# Editing a minibinder against a CoiA nuclease-like domain protein

A proline in a surface loop sat amid the binding site, with side chains from two binder helices gathered around it. It belonged to the target, a competence protein CoiA nuclease-like domain-containing protein from Gammaproteobacteria.

Target sequence: MPVTCFTKDKERLVSFDYSSEEWGNLKSSYQDLGLYMRCCDAPAIPKTSQLGTQFFAHKSDACGEGLESAEHVLCKELVVKGARRAGWHAYPEEPGVDEESNTWVADVLCSNGDQKIAFEVQLASQTFAEYKRRNLRYEKSGVRCVWLIQRKRKHPIAEKMILDRINSKNRKDVVGHHPDREDMPVFQVDISERENIFVFFPWHHGRGPYQIPLEEFAFGVLSGKMAFTDDRWCWNA

Starting minibinder, 70 residues: MTEEEMEKLLKKGRKVIRKLYKKLGRDLEDLDGALDHAFAQAKRTGNEKYLKNMIRYMKDENTFMIKILE

Folding the sequences together gives this model.
Amino acid sequence: MPVTCFTKDKERLVSFDYSSEEWGNLKSSYQDLGLYMRCCDAPAIPKTSQLGTQFFAHKSDACGEGLESAEHVLCKELVVKGARRAGWHAYPEEPGVDEESNTWVADVLCSNGDQKIAFEVQLASQTFAEYKRRNLRYEKSGVRCVWLIQRKRKHPIAEKMILDRINSKNRKDVVGHHPDREDMPVFQVDISERENIFVFFPWHHGRGPYQIPLEEFAFGVLSGKMAFTDDRWCWNA
Amino acid sequence: MTEEEMEKLLKKGRKVIRKLYKKLGRDLEDLDGALDHAFAQAKRTGNEKYLKNMIRYMKDENTFMIKILE
Repeated sequence: MPVTCFTKDKERLVSFDYSSEEWGNLKSSYQDLGLYMRCCDAPAIPKTSQLGTQFFAHKSDACGEGLESAEHVLCKELVVKGARRAGWHAYPEEPGVDEESNTWVADVLCSNGDQKIAFEVQLASQTFAEYKRRNLRYEKSGVRCVWLIQRKRKHPIAEKMILDRINSKNRKDVVGHHPDREDMPVFQVDISERENIFVFFPWHHGRGPYQIPLEEFAFGVLSGKMAFTDDRWCWNA
Repeated sequence: MTEEEMEKLLKKGRKVIRKLYKKLGRDLEDLDGALDHAFAQAKRTGNEKYLKNMIRYMKDENTFMIKILE
């Protein structure tokens, strides 16, 4: 369910920036705006899903349109809102290119001056090798990526990260906690309840885990509340 | 769920998680702080899932770590 389209005058529209009333007005009047999808230039149609999700559809056939869940869209919305509250520019479904002209599309791309941070909401399974490859592509583009993974998907990745780290044969270094990667922050997101989407953050002021609402997580990351200390991402709120 | 039922859930969860923390050499005060915060969140919102989800998370993560380090 794409949330971004453009007018014939190249003005960006984001579906979740509209109130229900504004969306209803757009749905009744959009044809004069010449709405199109950036990926394929096909005409775009504002629609509302059965669950009330506002999105833009391709007029004819889906142009490789994925099965994006309402929860995935809501996560992108919450991250954008948190980022804007932090004073950052933030756009869902934002493309970029690396130095080798390879393209990527971030779930949310945030910018503040020279700084760029992507948030990836990875709800489907993906190998550790693929996470590293995609993360490196962001890094080569001057973008730090923060990964949000469903609870059931994180343990296989965490196992690989631990094994990759402890090949030095000193398991004592991981007693009491496992190390994080400074170059690839990865956190569990809980999407089981649409009204209460939150991130499990394992280390808060040197204490045990904390539940951070996703919007507040994005706000805090972009406000400098997350720092890498002693092989861990720590929350200093 | 009533406050009394949540207190019973907290007590059971704390007992199990303390055993996991001891096996890992983790600070029991950190455990108590995390659970007390989740309980307060559940009370404030009227949503017991804040407590249930934290208990499940802490059990799963520490059990996983024990398996990896064994």

That proline, Pro209, met the binder's Ala34, Met54, Tyr57 and Met58. The binder's third helix supplied most of the interface, running across the target's strands and on to a helical patch around His155 and Ile162. All structures and outcomes here were computed, so they are predictions of binding and not measurements. Each design was made from, and compared with, the best one so far, called the baseline.

## The middle and end of the third helix

The first edit, Asp60 to His, ranked worse than the starting design. The aspartate had only grazed the target's Arg151 and His155, whereas the histidine rested against Arg151. Closer contact probably did not make up for removing a negative charge beside an arginine.

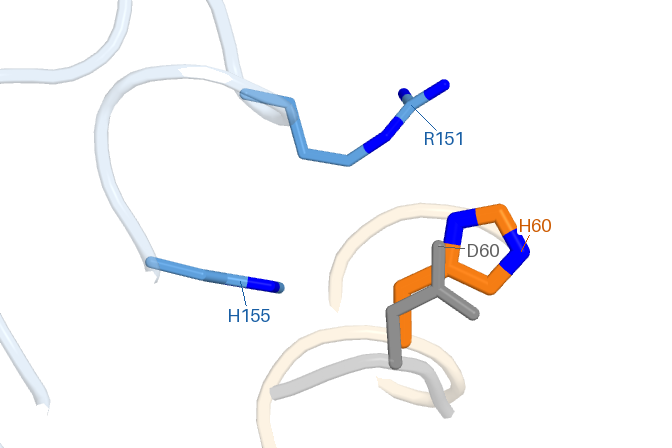
Asp60 to His, with the old side chain in gray, the new one in orange, and the target's Arg151 and His155 in blue. The close-ups each come from a single predicted structure, whose polar contacts are dashed; a bond that most other predictions lack is treated as absent in the text.

Phe64 to Glu was disfavored by the calculation. The ring had lain across the target's His155, Ala158, Glu159 and Ile162, and the glutamate kept only His155. The binder's Leu69 also left the target's Val174. A carboxylate likely made a poor cover for this partly nonpolar patch, which already held an acid.

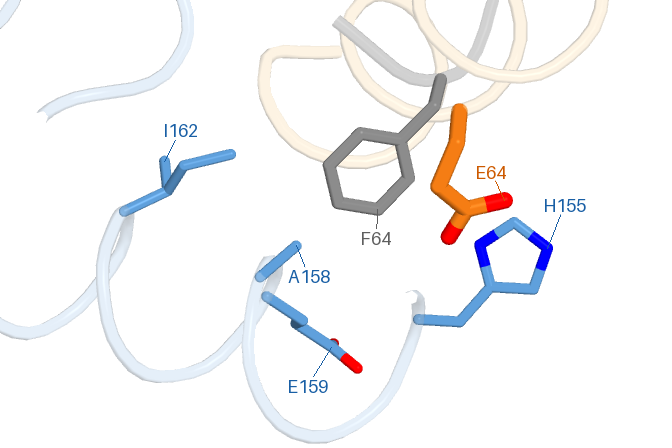
Phe64 to Glu, beside the target's His155, Ala158, Glu159 and Ile162.

Tyr57 to Trp, made together with Ile68 to Pro, ranked far worse. The tryptophan kept the target's Phe200 and Pro209 but traded Gln188 for Arg151. The proline gave up the isoleucine's contacts with the target's Glu159 and Ile162, along with a backbone hydrogen bond to Arg171. The binder shifted, and its Arg26 came away from the target's Gly176. Either the bulkier ring or proline's tendency to break a helix could have been responsible.

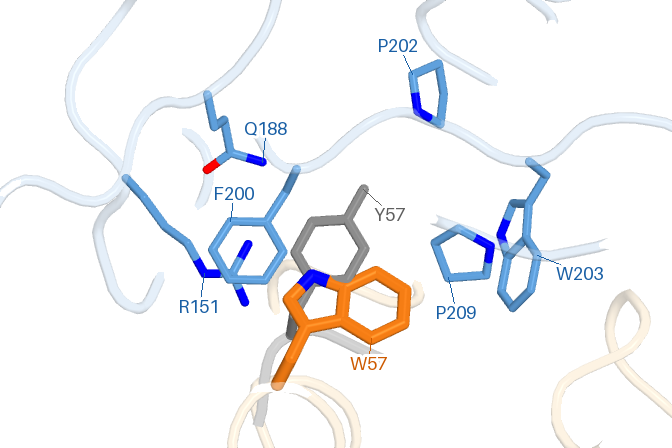
Tyr57 to Trp, among the target's Arg151, Gln188, Phe200 and Pro209.

On its own, Tyr57 to Phe ranked worse. The ring still met the target's Gln188, Phe200 and Pro209, so its own contacts did not explain the result. Elsewhere, the binder's Arg26 lost its hydrogen bond to the backbone of the target's Gly176. The tyrosine hydroxyl apparently mattered, though no specific bond accounted for it.

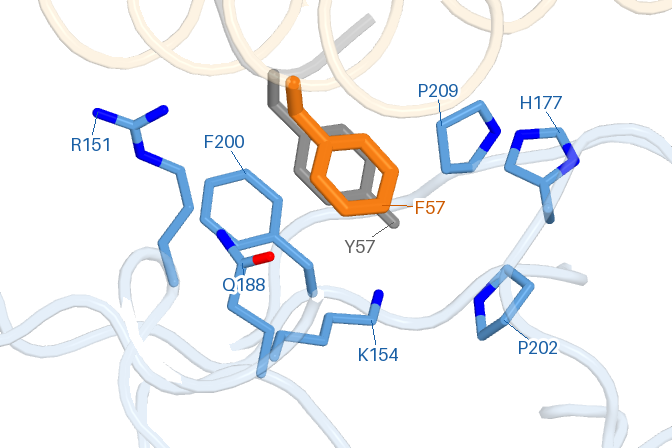
Tyr57 to Phe, with target residues including Gln188, Phe200 and Pro209.

The next design combined Arg26 to Phe with Glu61 to His, and the calculation strongly disfavored it. In the binder's loop, the phenylalanine still touched the target's Gly176 but could not donate the arginine's hydrogen bond. On the third helix, the glutamate's hydrogen bonds to the target's His155 and Gln188 gave way to a simple contact with His178. Polar bonds vanished at both sites, so the cost could not be assigned to either.

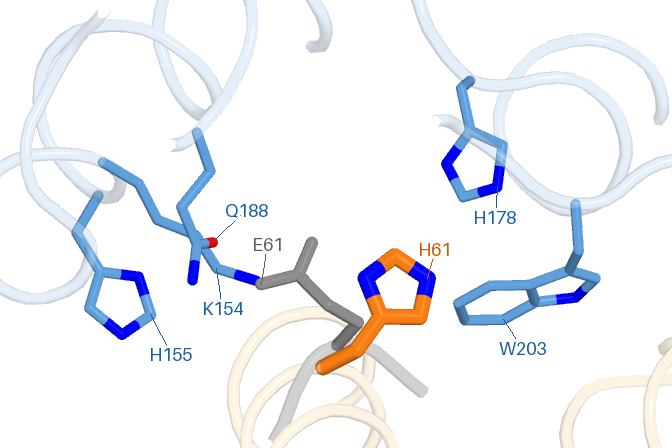
Glu61 to His, near the target's His155, His178 and Gln188.

## The second helix and the target's helical patch

Gln41 to Val, on the binder's second helix, left the ranking essentially unchanged. The glutamine had just brushed the target's Gln211, and the valine found no lasting partner. The binder's Arg26 gained the target's Trp203, while contacts with the target's Arg207, Tyr210 and Gln211 thinned. The edit was not kept.

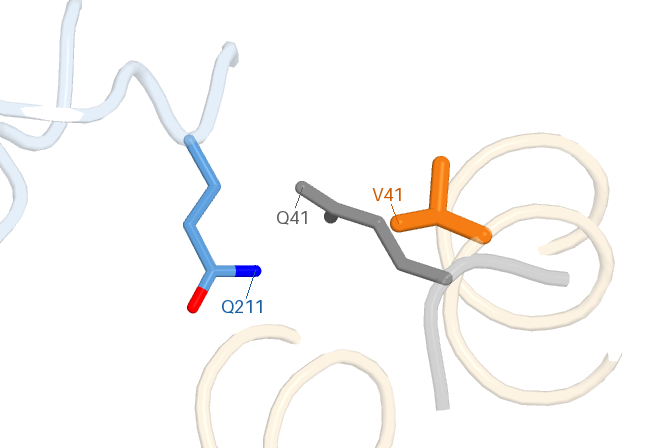
Gln41 to Val, opposite the target's Gln211.

Pairing Asp60 to His with Ile68 to Lys gave a design that ranked worse. This time the histidine lay against the target's Arg151 and His155 and hydrogen-bonded to the latter. The lysine formed a salt bridge with the target's Glu159 but lost Ile162 and the backbone bond to Arg171. New polar bonds were thus no guarantee of a gain. Because the histidine had already been disfavored alone, the lysine's share remained unclear.

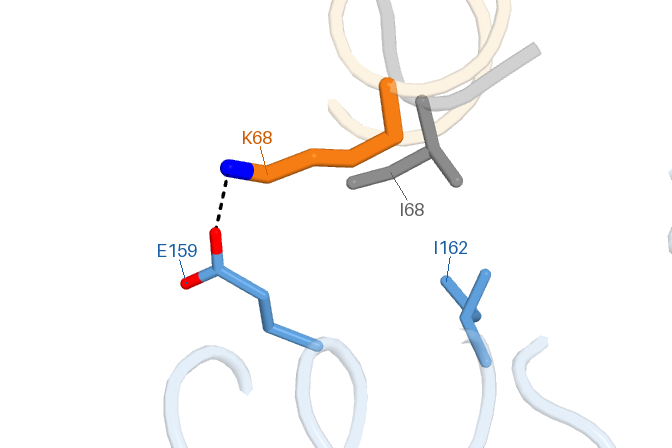
Ile68 to Lys, beside the target's Glu159 and Ile162.

With Gln41 to Arg, the design ranked about level with the baseline and was set aside. The longer side chain reached the backbone of the target's Gln211 and made a hydrogen bond. Meanwhile the binder's Asp30 and His37 lost their packing against the target's Arg207 and Tyr210, respectively, which may have offset any benefit.

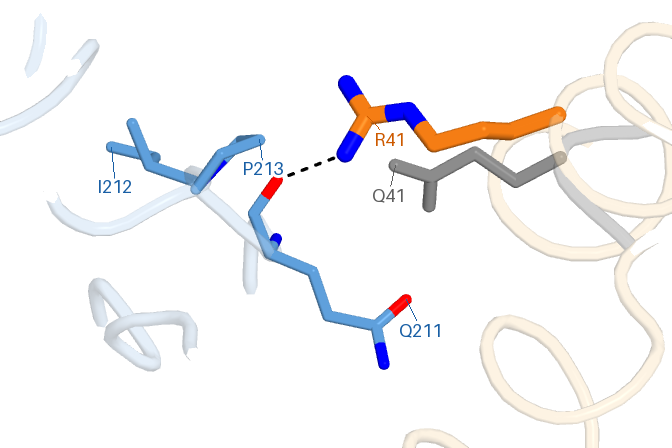
Gln41 to Arg, alongside the target's Gln211, Ile212 and Pro213.

Asp60 to Tyr and Phe64 to Tyr were jointly disfavored. Tyr60 leaned on the target's Arg151 and His155, but without the aspartate's charge. Tyr64 hydrogen-bonded to the target's Glu159 and the backbone of His155, while losing the phenylalanine's contacts with Ala158 and Ile162. Trading nonpolar cover for hydrogen bonds may have hurt, although the edit at position 60 could also explain the result.

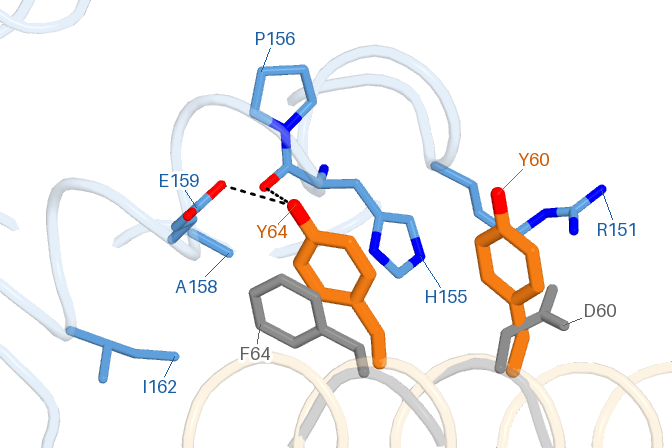
Phe64 to Tyr and Asp60 to Tyr, with the target's Arg151, His155, Ala158, Glu159 and Ile162.

Met65 to Val also ranked worse. The methionine had nestled against the target's Ile162, whereas the valine scarcely reached Ile162 or Val175. Valine is shorter and, being branched near the backbone, less suited to a helix, and either property may have counted.

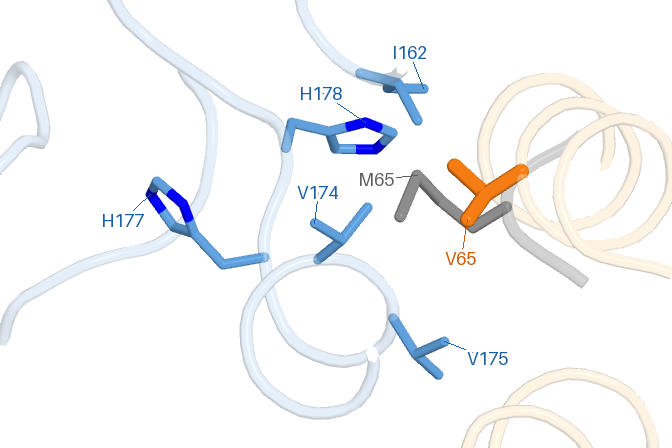
Met65 to Val, near the target's Ile162, Val174 and Val175.

Gln41 to Ile was neither favored nor disfavored, and the baseline stood. Like valine, the isoleucine lost the faint touch on the target's Gln211. Elsewhere, the binder's Tyr50 met the target's Asn196, and its Asn53 hydrogen-bonded to the target's Asp190. Position 41 seemed too peripheral for its chemistry to matter much.

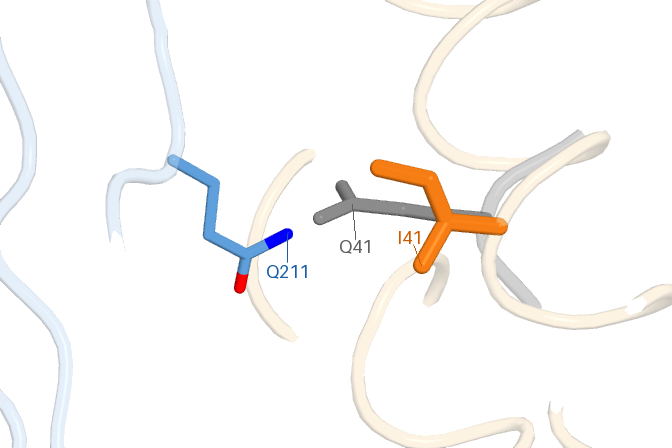
Gln41 to Ile, shown with the target's Gln211.

The edit Asp60 to Asn ranked worse. The asparagine skimmed the target's Arg151 and His155 just as the aspartate had, while the binder's Tyr50 gained contact with the target's Gln211 and its Leu69 lost the target's Val174. With the shape nearly preserved, this was the cleanest test of charge at the position. Together with the histidine and tyrosine designs, it suggested that Arg151 was best matched by an acid.

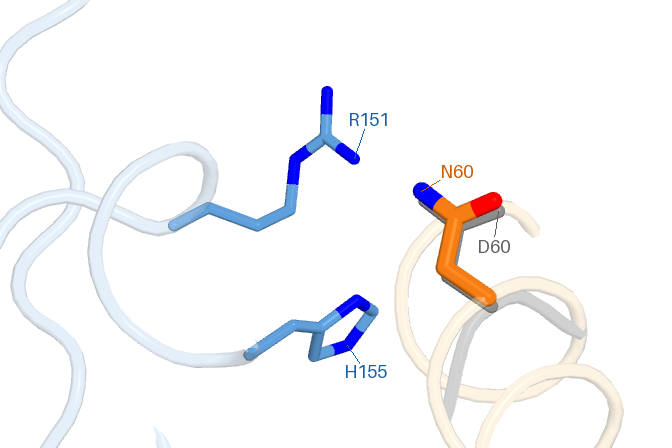
Asp60 to Asn, facing the target's Arg151 and His155.

At the binder's tip, Ile68 to Ser with Leu69 to Ile was disfavored by the calculation. The serine retained the backbone hydrogen bond to the target's Arg171 but no longer covered Glu159 or Ile162. Residue 69 moved from the target's Val174 to Val175. Lost nonpolar bulk at position 68 was a plausible cause, though neither edit was tested alone.

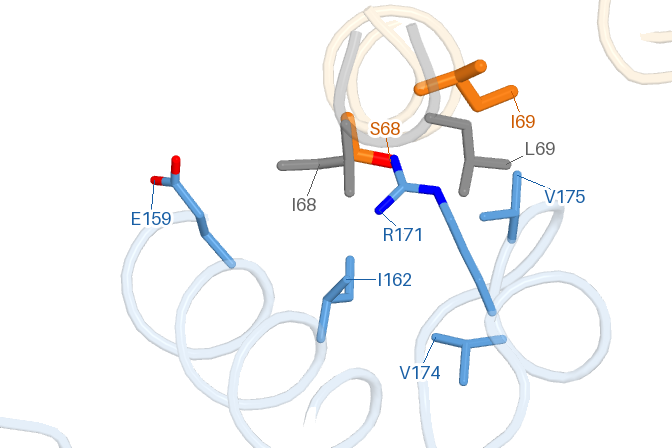
Leu69 to Ile and Ile68 to Ser, with the target's Glu159, Ile162, Arg171, Val174 and Val175.

## The first helix and the target's strands

Tyr21 to Leu, on the binder's first helix, ranked worse. The tyrosine had lightly touched the target's Gly208 and Pro209, and the leucine made no persistent contact. The binder's Asp30 lost the target's Arg207, although Arg26 and Asn53 picked up the target's His177 and Phe198, respectively. These mixed changes offered no clear explanation, and the starting design remained the baseline.

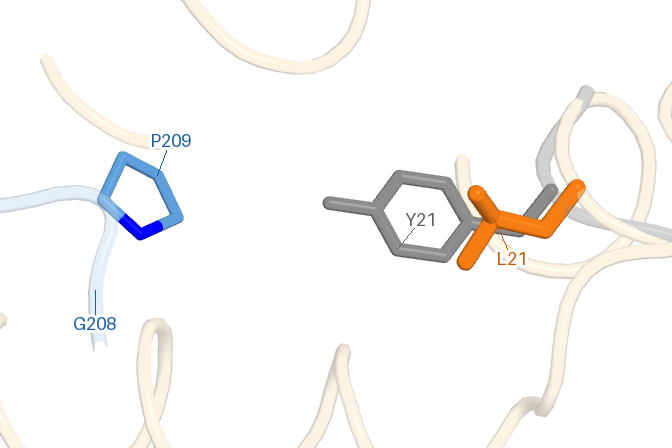
Tyr21 to Leu, near the target's Gly208 and Pro209.

Lys49 to Ala, early in the third helix, ranked better. The lysine had lain against the target's Glu193 without forming a salt bridge, and the alanine settled against Asn196 and Phe198 instead. Its binder neighbors gained too: Asn47 hydrogen-bonded to Asn196, Tyr50 pressed on the target's Gln211, and Asn53 met Phe198. A small, helix-friendly residue probably let this end sit closer, outweighing lost contacts with the target's Arg207 and Val174. This design became the baseline.

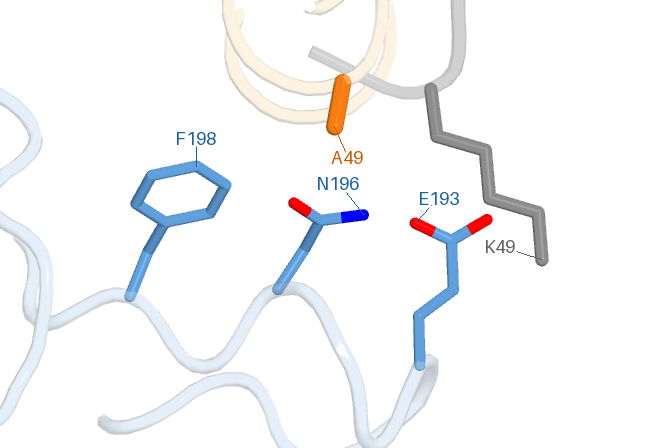
Lys49 to Ala, beside the target's Glu193, Asn196 and Phe198.

Added to Ala49, Tyr50 to Trp and Asn53 to Ser were favored by the calculation. The tryptophan kept the tyrosine's contacts with the target's Phe198 and Gln211, including the backbone hydrogen bond, and extended to Pro213. The serine stayed against Phe198 and hydrogen-bonded to the target's Asp190. The binder's Arg56 also moved away from the like charge of the target's Arg151. A broader ring, a short polar partner and less repulsion could each have helped, and both edits entered the baseline with shared credit.

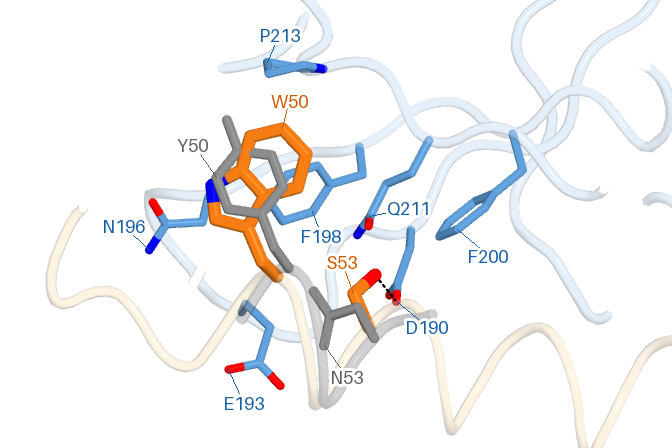
Asn53 to Ser and Tyr50 to Trp, with target residues including Asp190, Phe198, Gln211 and Pro213.

## The center of the site and its rim

Tyr57 to Arg with Glu61 to Arg ranked far worse. In the baseline, the tyrosine lay on the target's Gln188, Phe200 and Pro209, while the glutamate by now only grazed His178. The edited binder could not be placed reliably, so no new contacts could be read. Removing the central ring and adding positive charge near the target's Arg151 were both possible causes.

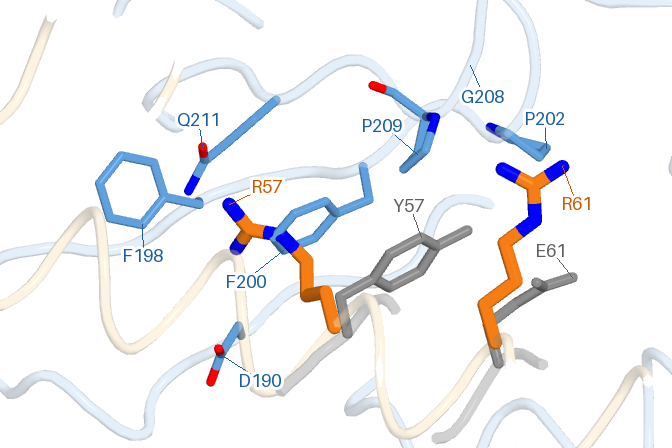
Tyr57 to Arg and Glu61 to Arg, laid onto the baseline's pose, with target residues including Phe200 and Pro209.

Leu24 to Pro, at the end of the first helix, was disfavored. The leucine's slight contact with the target's Val175 disappeared, as did the hydrogen bond from the binder's Arg26 to that residue's backbone. The binder's Met54 and Met65 lost the target's Pro209 and Ile162, respectively, and Arg56 returned toward the target's Arg151. Proline may have distorted the turn leading to Arg26, and a new salt bridge from the binder's Lys67 to the target's Glu159 did not compensate.

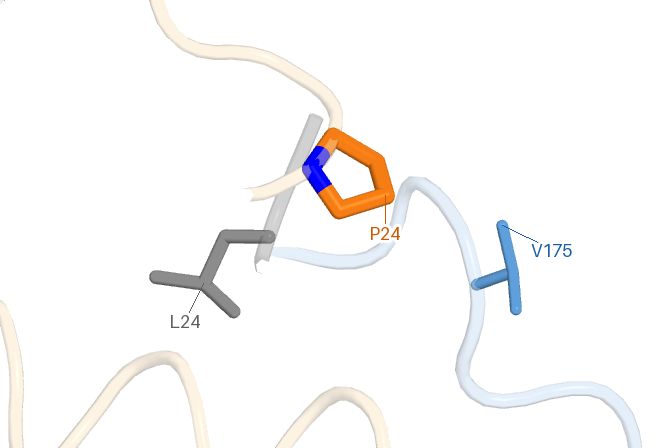
Leu24 to Pro, next to the target's Val175.

## The whole interface

The best design carried Lys49 to Ala, Tyr50 to Trp and Asn53 to Ser. It ranked far better than the start, and its interface was predicted with confidence.

Final sequence: MTEEEMEKLLKKGRKVIRKLYKKLGRDLEDLDGALDHAFAQAKRTGNEAWLKSMIRYMKDENTFMIKILE

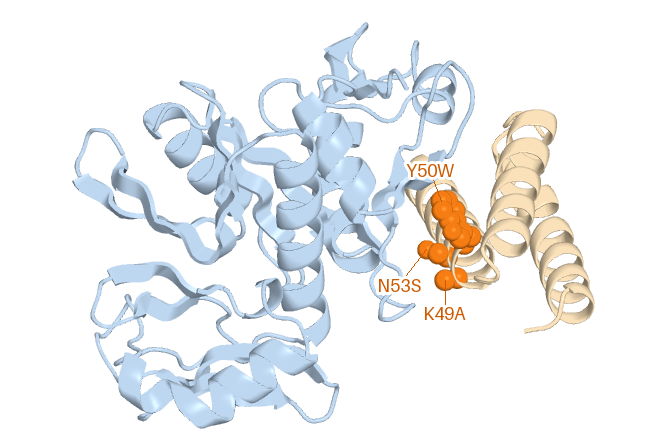
The final complex, with the target in pale blue, the binder in pale orange, and side chains that differ from the start as orange spheres.

The predictions favored a binder whose third helix carried the interface. Over the target's strands, they preferred a small residue at binder position 49 and the pairing of a broad aromatic ring at 50 with a short hydrogen-bonding side chain at 53. In the center, they favored tyrosine at 57, even over phenylalanine, lying with Met54 against the target's Phe200 and Pro209. On the helical patch, they favored the binder's nonpolar Phe64, Met65 and Ile68 around the target's Ile162.

Charges in the best design were complementary, with the binder's Asp60 bridging to the target's Arg151 and its Arg56 to the target's Asp190 and Glu193. Position 41 tolerated every residue tried. The calculation argued against neutralizing position 60, putting an acid at 64, shortening 65 or swapping the ring at 21 for leucine. It also disfavored designs with proline at 24 or 68, and those that gave up nonpolar cover on the helical patch, even when they gained polar bonds.